# Designing a minibinder for pyridoxamine 5'-phosphate oxidase family protein

The target is a pyridoxamine 5'-phosphate oxidase family protein from Microbacteriaceae.

Target sequence: MTLESLEPTTPEREKAHGKLERDLICWFTTTYPDGRPHAVPTWFFRHDERLFVFSRPDAVKVAHVRRGSPVLVHLESGRFGNDVVVLSGTAEISSRSTTEVLREFRDAYETKYAEAIADYGMSLDEIAELFSTAIVFTPERLMAW

Starting binder: MSKPKKPYSKTLPKGFNYMDAIEYVLDLANEPGFELYSIEKTDNKITAYDADDNVIVELTREKQ

Structure prediction before any mutation:
């Protein structure tokens, strides 16, 4: 992994970094042991050059990450396919729960997801208890345009 | 790994939204032996079908 692969050194990368800050949903893709892909939509949060995804402990993506699956993350590409963000990299399961991880960026996370949390009908604390497994994705390559 | 599968049915907690329910569908329907073809959604229920219109997943969100 190099930090240079994530630098906003072009207009396309600047746009990609903006989408990572603003977009609420990503597609988190992992593989089964036989190499078949598995992709699910999820919330995510960028902090310290990593993406944090909070999950049910029993989700397939958690099992795949524990096994060491390669990971690809992509965002919605816009109506005409002109806003492309694809990240490839690795992920691991944090030894800290979602509640513990949120202590590092809780206010920023609540700001980003304020409307989504209100629509959910549960408090962030309750959400963190249900989605108690924290996945930490380390981007290694950014493809943007 | 699955053989011929029975439909999976589950009631989800009140707080789960449709994105959460879709993950359950994708977790179940992407297993070997499932062939997700279409999804039908109502106010509190999601049903997934294979290409022969058999129900393969049925999720209902618990009400207040």
């Amino acid at each position: 992994m190099t930090l240079e692969s994530l630098e906003p050194t072009t207009p396309e990368r600047e746009k990609a970094h903006g989408k990572l800050e603003r977009d609420l949903i990503c597609w988190f893709t992992t593989t089964y042991p036989d190499g078949r892909p598995h992709a699910v939509p999820t919330w995510f949060f960028r902090h310290d050059e990593r993406l944090f995804v909070f999950s049910r402990p029993d989700a397939v993506k958690v099992a795949h990450v524990r096994r060491g699956s390669p990971v690809l993350v992509h965002l919605e590409s816009g109506r005409f396919g002109n806003d492309v963000v694809v990240l490839s990299g690795t992920a691991e399961i944090s030894s800290r729960s979602t509640t513990e991880v949120l202590r590092e960026f809780r206010d920023a996370y609540e700001t980003k997801y304020a409307e989504a949390i209100a629509d959910y009908g549960m408090s962030l604390d309750e959400i963190a208890e249900l989605f108690s497994t924290a996945i930490v994705f380390t981007p290694e390559r950014l493809m943007a345009w | 790994m699955s053989k011929p599968k029975k439909p999976y049915s589950k009631t989800l907690p009140k707080g789960f939204n449709y994105m959460d329910a879709i993950e359950y569908v994708l977790d179940l329907a992407n297993e070997p032996g499932f062939e997700l073809y279409s999804i039908e959604k109502t106010d509190n229920k999601i049903t997934a079908y294979d290409a022969d219109d058999n129900v393969i997943v049925e999720l209902t969100r618990e009400k207040q």

All structures and binding effects described here are computed predictions, with no measurements behind them.

## Variant 1

Q: What does D27→I/E31→V do to the starting binder?

A: The modelled interface deteriorates sharply, so the starting design stays. On the binder's helix, D27 forms a salt bridge with target R56 and hydrogen bonds to target H38 and the V60 backbone, while E31 only grazes the target. The variant has no reliable pose. Isoleucine's inability to make those polar bonds may contribute.

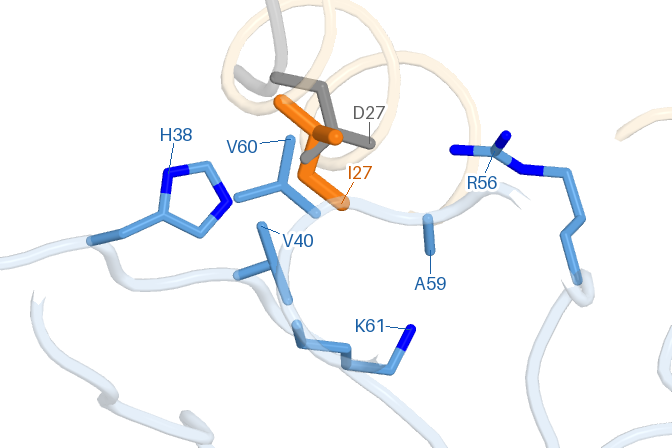
D27→I overlaid on the earlier pose near target H38, R56 and V60, with the old side chain gray, the new one orange and target residues blue. Each close-up shows one of several predicted models, with close polar atoms joined by dashes; the description keeps to bonds found in a majority of the models.

## Variant 2

Q: How does L26→R/P32→R fare on the helix?

A: It is computed to be favorable and becomes the best design so far. Binder L26 rested against target V40, whereas the long, polar R26 hydrogen bonds to the backbone of target A39. Binder P32 brushed target R36, and R32 makes no lasting contact. Binder D27 loses both hydrogen bonds but now touches target A59. The new backbone bond plausibly helps, though neither substitution is tested alone.

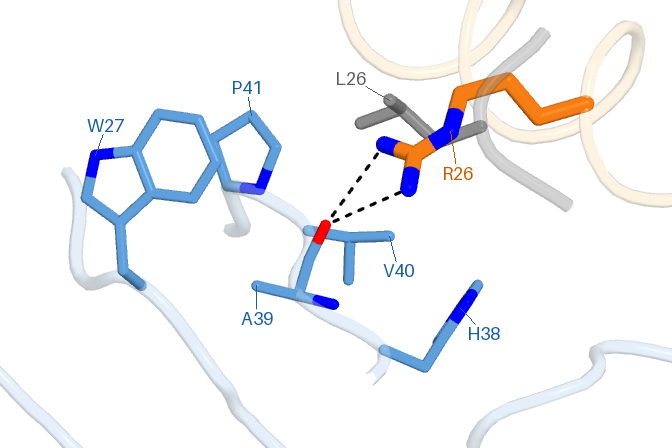
L26→R beside target H38, A39 and V40.

## Variant 3

Q: What follows from N17→Y/M19→L/D20→W/Y24→W?

A: The modelled interface deteriorates, and the variant is set aside. Binder M19 lay against target I25, P41 and T42, but branched leucine reaches only P41. Binder W20 touches target W43, I127 and F131, giving up the aspartate's hydrogen bond to target Y120. Binder positions 17 and 24 keep their partners, and D27 regains its backbone bond. The losses seem to outweigh the gains.

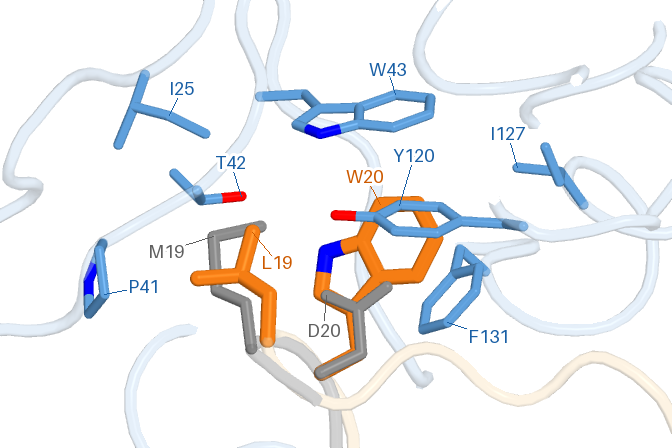
M19→L/D20→W among target P41, W43, Y120 and F131.

## Variant 4

Q: How does the binder respond to F16→T/N17→G/M19→L?

A: The set is computed to be strongly unfavorable and is dropped. In the loop before the binder's helix, F16 lies against target L130 and F131, and N17 against target Y120. Smaller residues probably cover this patch poorly, but the variant cannot be placed with confidence.

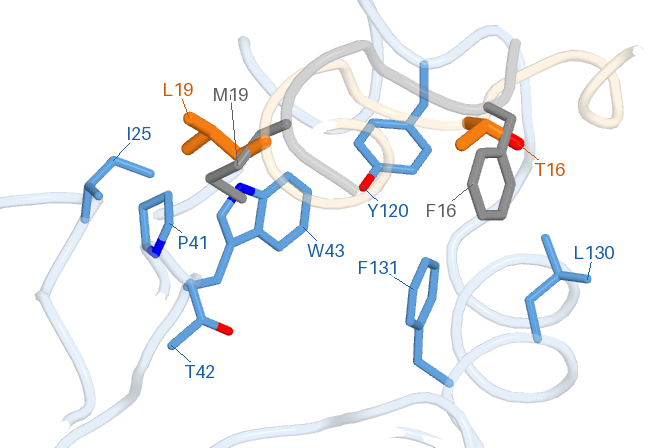
F16→T/M19→L near target P41, L130 and F131.

## Variant 5

Q: What happens with N17→Y/R26→L/D27→W?

A: The modelled interface deteriorates greatly, and nothing is kept. No dependable pose emerges. Chemically, leucine cannot supply the side-chain hydrogen bond to target A39, and tryptophan has no charge to pair with target R56.

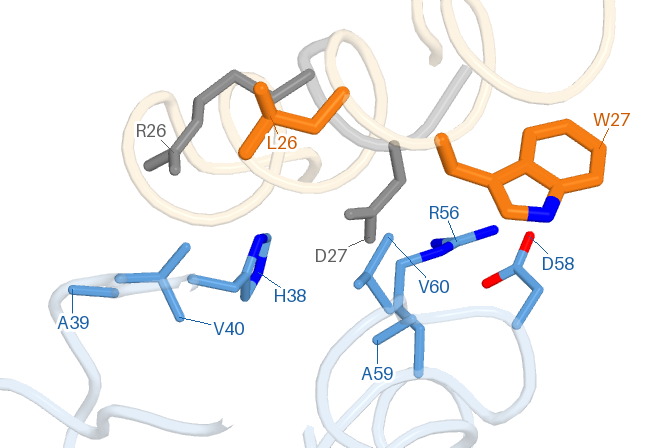
R26→L/D27→W near target A39, R56 and V60.

## Variant 6

Q: Where does E23→Q/Y24→W/R26→F/D27→E lead?

A: Computed to be highly unfavorable, it is discarded. Binder E23 leans on target V40 and forms a salt bridge with target K61. Glutamine removes that charge, while glutamate at binder position 27 lengthens the acid facing target R56. The pose is uncertain, so any of the substitutions could be responsible.

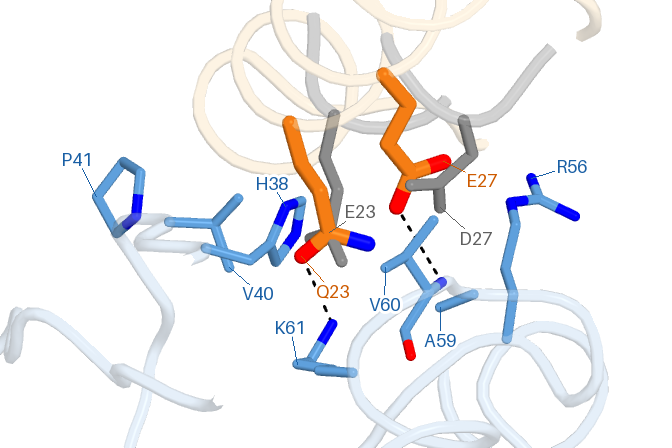
E23→Q/D27→E beside target V40, R56 and K61.

## Variant 7

Q: What is the effect of D20→E/N30→G?

A: The pair is computed to be unfavorable and is not kept. Binder E20 preserves the aspartate's contacts with target Y120 and F131, but G30 loses the asparagine's contact with target V60. Elsewhere, binder F16 gains target R56 and binder D27 loses target A59. Glycine may also loosen the helix.

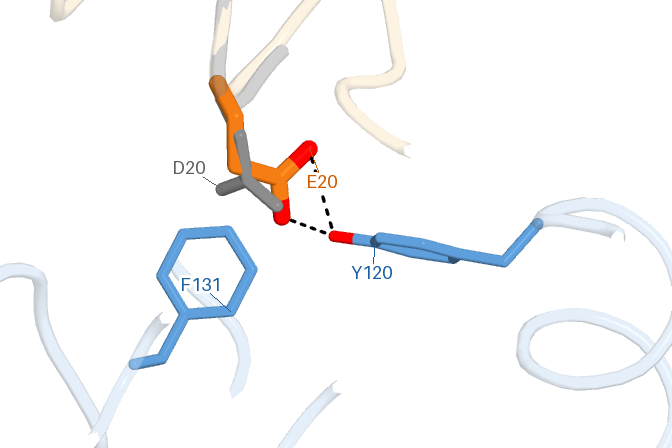
D20→E with target Y120 and F131.

## Variant 8

Q: How does F16→Y/M19→L/Y24→K/E40→T compare with the best design so far?

A: The modelled interface deteriorates severely, so the variant is dropped. Its placement is unresolved. Lysine at binder position 24 would put a positive charge where tyrosine met target R56, and the changes at 16 and 19 may disturb hydrophobic packing. Binder E40, on a strand, had no stable contact to lose.

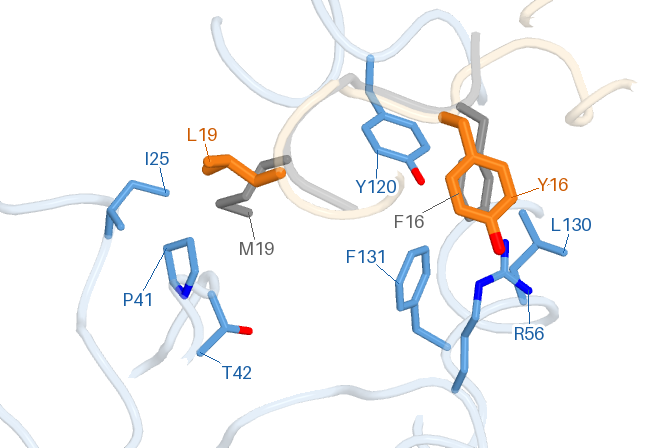
F16→Y/M19→L near target I25, P41, L130 and F131.

## Variant 9

Q: What comes of G15→D/D20→E/E23→T?

A: It is computed to be very unfavorable and is left behind. With no trustworthy pose, the causes are inferred: threonine cannot form the salt bridge to target K61, and binder G15, which skims target Y120 to M122, may give the loop useful flexibility.

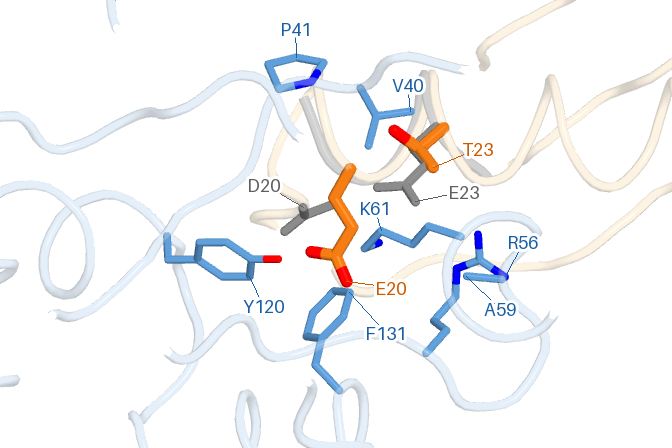
D20→E/E23→T overlaid on the earlier pose near target K61, Y120 and F131.

## Variant 10

Q: And F16→H/N17→D/D20→I/E23→D?

A: A large deterioration of the modelled interface rules it out. No clear pose remains. Isoleucine cannot hydrogen bond through its side chain to target Y120, histidine is a more polar partner for target L130 and F131, and the shorter acid at binder position 23 may fall short of target K61.

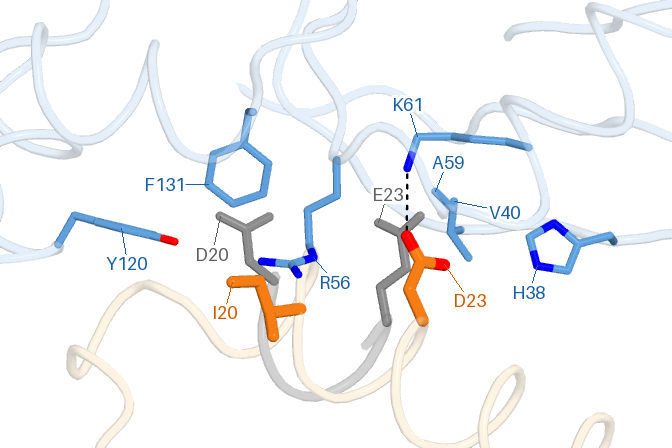
D20→I/E23→D beside target K61, Y120 and F131.

## Variant 11

Q: What does G15→N/M19→I/Y24→L bring?

A: This combination is computed to be strongly unfavorable and is not adopted. Isoleucine may fit target I25, P41 and T42 less well than flexible methionine, and the binder's loop loses its glycine. Without a reliable pose, the effect of leucine beside target R56 is unclear.

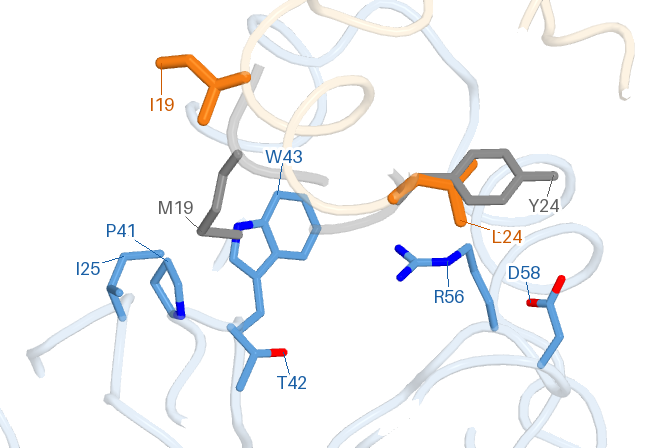
M19→I/Y24→L near target I25, P41, T42 and R56.

## Variant 12

Q: How does Y24→L/N30→Y/Y37→F turn out?

A: The modelled interface improves, making this the best design so far. Binder L24 still lies against target R56, which suggests that the previous variant suffered from its other substitutions. Binder position 30 moves from target V60 to target Y32, pairing aromatic side chains, and binder D27 regains its hydrogen bond to the target V60 backbone. Strand position 37 of the binder has no lasting contact either way. The aromatic pairing may help, but it is not isolated.

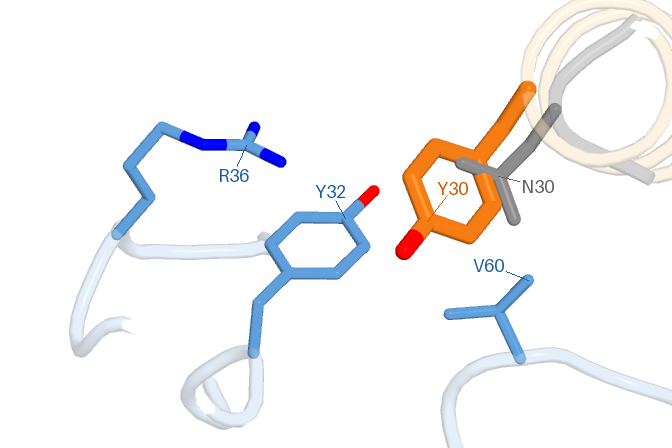
N30→Y with target Y32, R36 and V60.

## Variant 13

Q: What happens under M19→Q/E23→D/L24→Q/D27→E?

A: The variant is computed to be highly unfavorable and is discarded. It finds no convincing pose. Glutamines make two packing positions more polar, and although both acids keep their charge, their new lengths may misalign them with target K61 and R56.

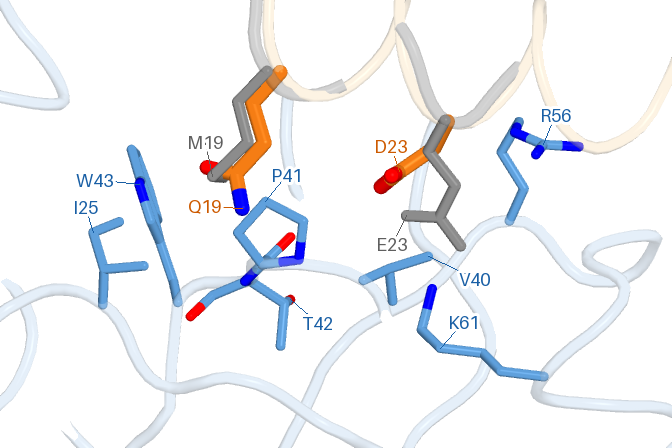
M19→Q/E23→D overlaid on the earlier pose near target I25, P41 and K61.

## Variant 14

Q: What is the result of G15→L/F16→I/R26→L?

A: The modelled interface deteriorates steeply, and the best design so far stands. Binder I16 touches target Y120 in place of F131. Binder L26 gives up the hydrogen bond to target A39 and only grazes V40, while binder L15, like the glycine, hardly meets the target. Weakening the loop and helix contacts together may explain the drop.

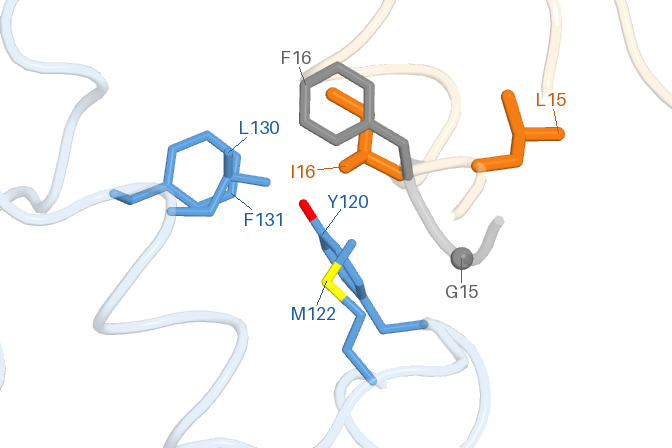
G15→L/F16→I near target Y120, M122 and F131.

## Variant 15

Q: How does G15→L/N17→I/E23→Y/D27→T fare?

A: It is computed to be very unfavorable and goes no further. The binder cannot be positioned reliably. Both acids that paired with target K61 and R56 are gone, a likely cost alongside any from the loop substitutions.

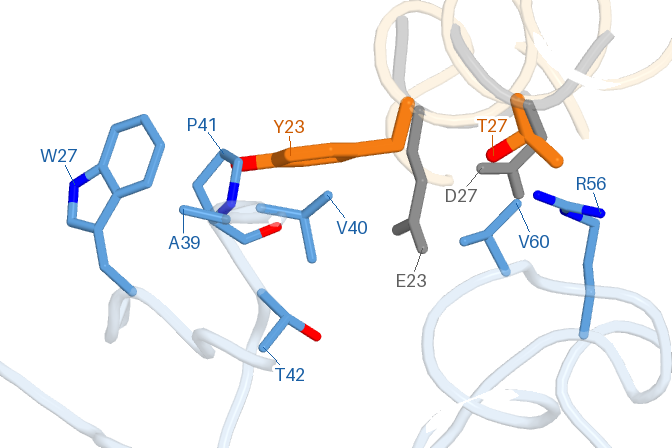
E23→Y/D27→T overlaid on the earlier pose near target V40, R56 and V60.

## Variant 16

Q: What about G15→E/E23→W/D27→Y?

A: The modelled interface deteriorates greatly, so none of these is kept. Bulky aromatics replace the acids facing target K61 and R56, and the pose becomes uncertain. The new glutamate, back in the binder's loop, apparently does not compensate.

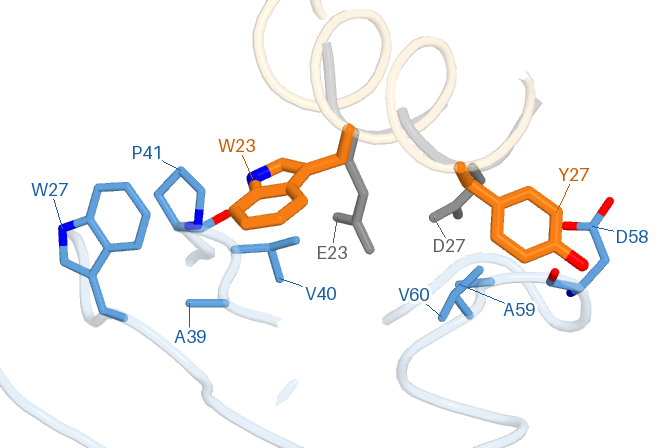
E23→W/D27→Y overlaid on the earlier pose near target V40, A59 and V60.

## Variant 17

Q: Where does K14→R/F16→A/N17→H/E23→D leave the design?

A: The set is computed to be strongly unfavorable and is dropped. No dependable pose is found. Binder K14 only brushed target M122, so likelier causes are losing the ring against target F131 and shortening the acid facing target K61.

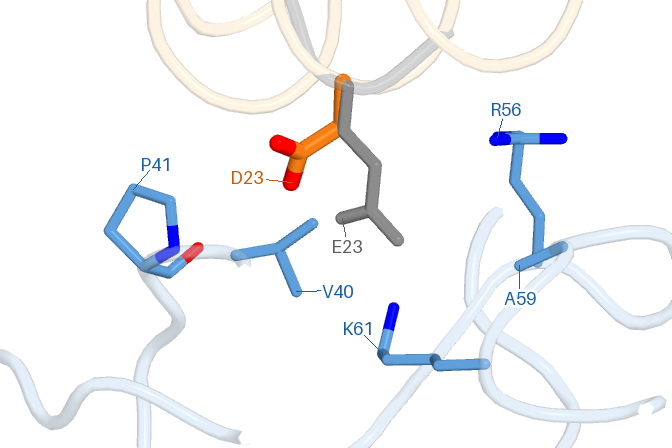
E23→D overlaid on the earlier pose near target V40 and K61.

## Variant 18

Q: What does F16→N/M19→L/R26→W/D27→W do?

A: The modelled interface deteriorates sharply, and the variant is set aside. Its placement is doubtful. Asparagine is probably a poor partner for target F131, and the neighboring tryptophans replace residues that made polar bonds to target A39, R56 and V60.

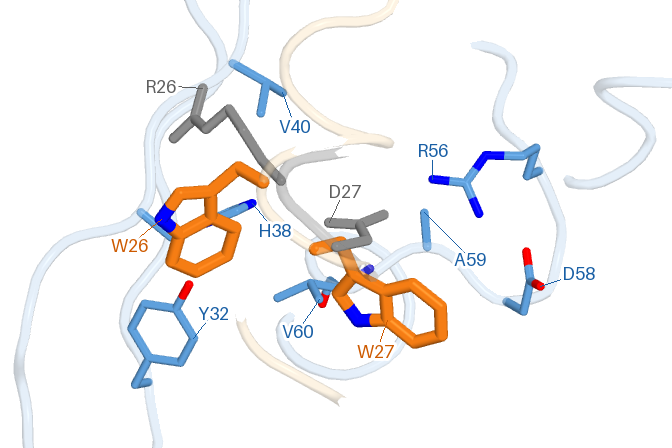
R26→W/D27→W overlaid on the earlier pose near target H38, R56 and V60.

## Variant 19

Q: What follows from L12→I/E31→K/F34→Q/E35→R?

A: It is computed to be favorable and is carried forward. Binder E31 barely reached target D58, whereas K31 hydrogen bonds to its backbone. A positive side chain plausibly suits this acidic spot better. Binder positions 12, 34 and 35 have no stable target contact before or after, though they may contribute indirectly.

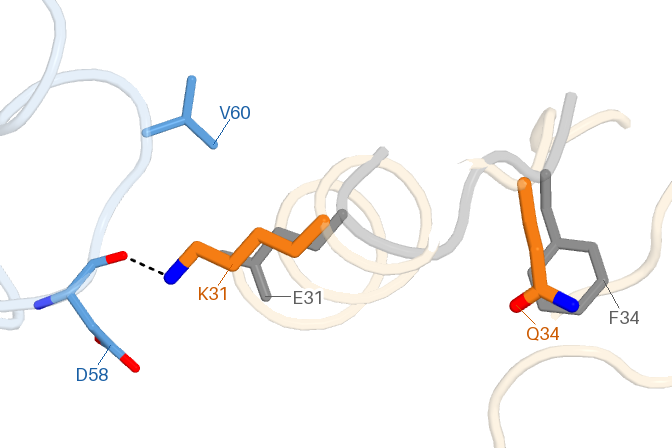
E31→K/F34→Q with target D58 and V60.

## What the target wants from a binder

Variant 19 is the best design overall, with a modelled interface greatly improved over the start. It carries L12→I/Y24→L/L26→R/N30→Y/E31→K/P32→R/F34→Q/E35→R/Y37→F.

Final binder: MSKPKKPYSKTIPKGFNYMDAIELVRDLAYKRGQRLFSIEKTDNKITAYDADDNVIVELTREKQ

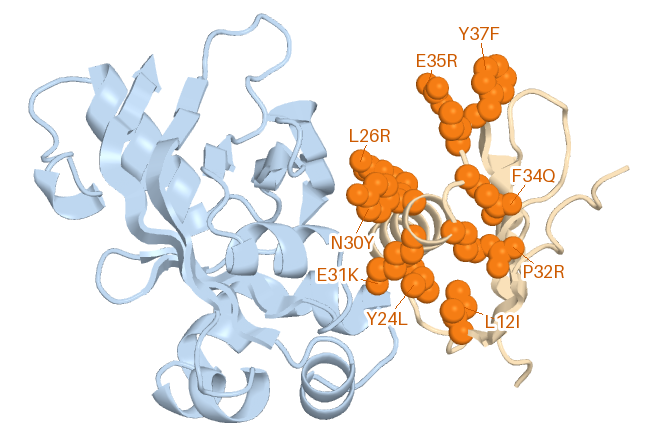
The final complex, with the target pale blue, the binder pale orange and side chains that differ from the start as orange spheres.

Because substitutions come in groups, preferences at single positions are inferences. In the binder's loop, the predictions favor aromatic F16 against target L130 and F131, and N17 beside target Y120. Along the helix, they favor flexible, hydrophobic M19 against target I25, P41 and T42, leucine or tyrosine at 24 against target R56, and aromatic Y30 against target Y32 and V60.

The favored polar contacts come from binder acids, with D20 bonding to target Y120, E23 to target K61, and D27 to target R56 and the V60 backbone. Long, basic R26 and K31 on the binder add hydrogen bonds to the target backbone at A39 and D58.

The predictions disfavor combinations that remove or resize those acids, replace binder G15, F16, N17 or M19, or put glycine at helix position 30.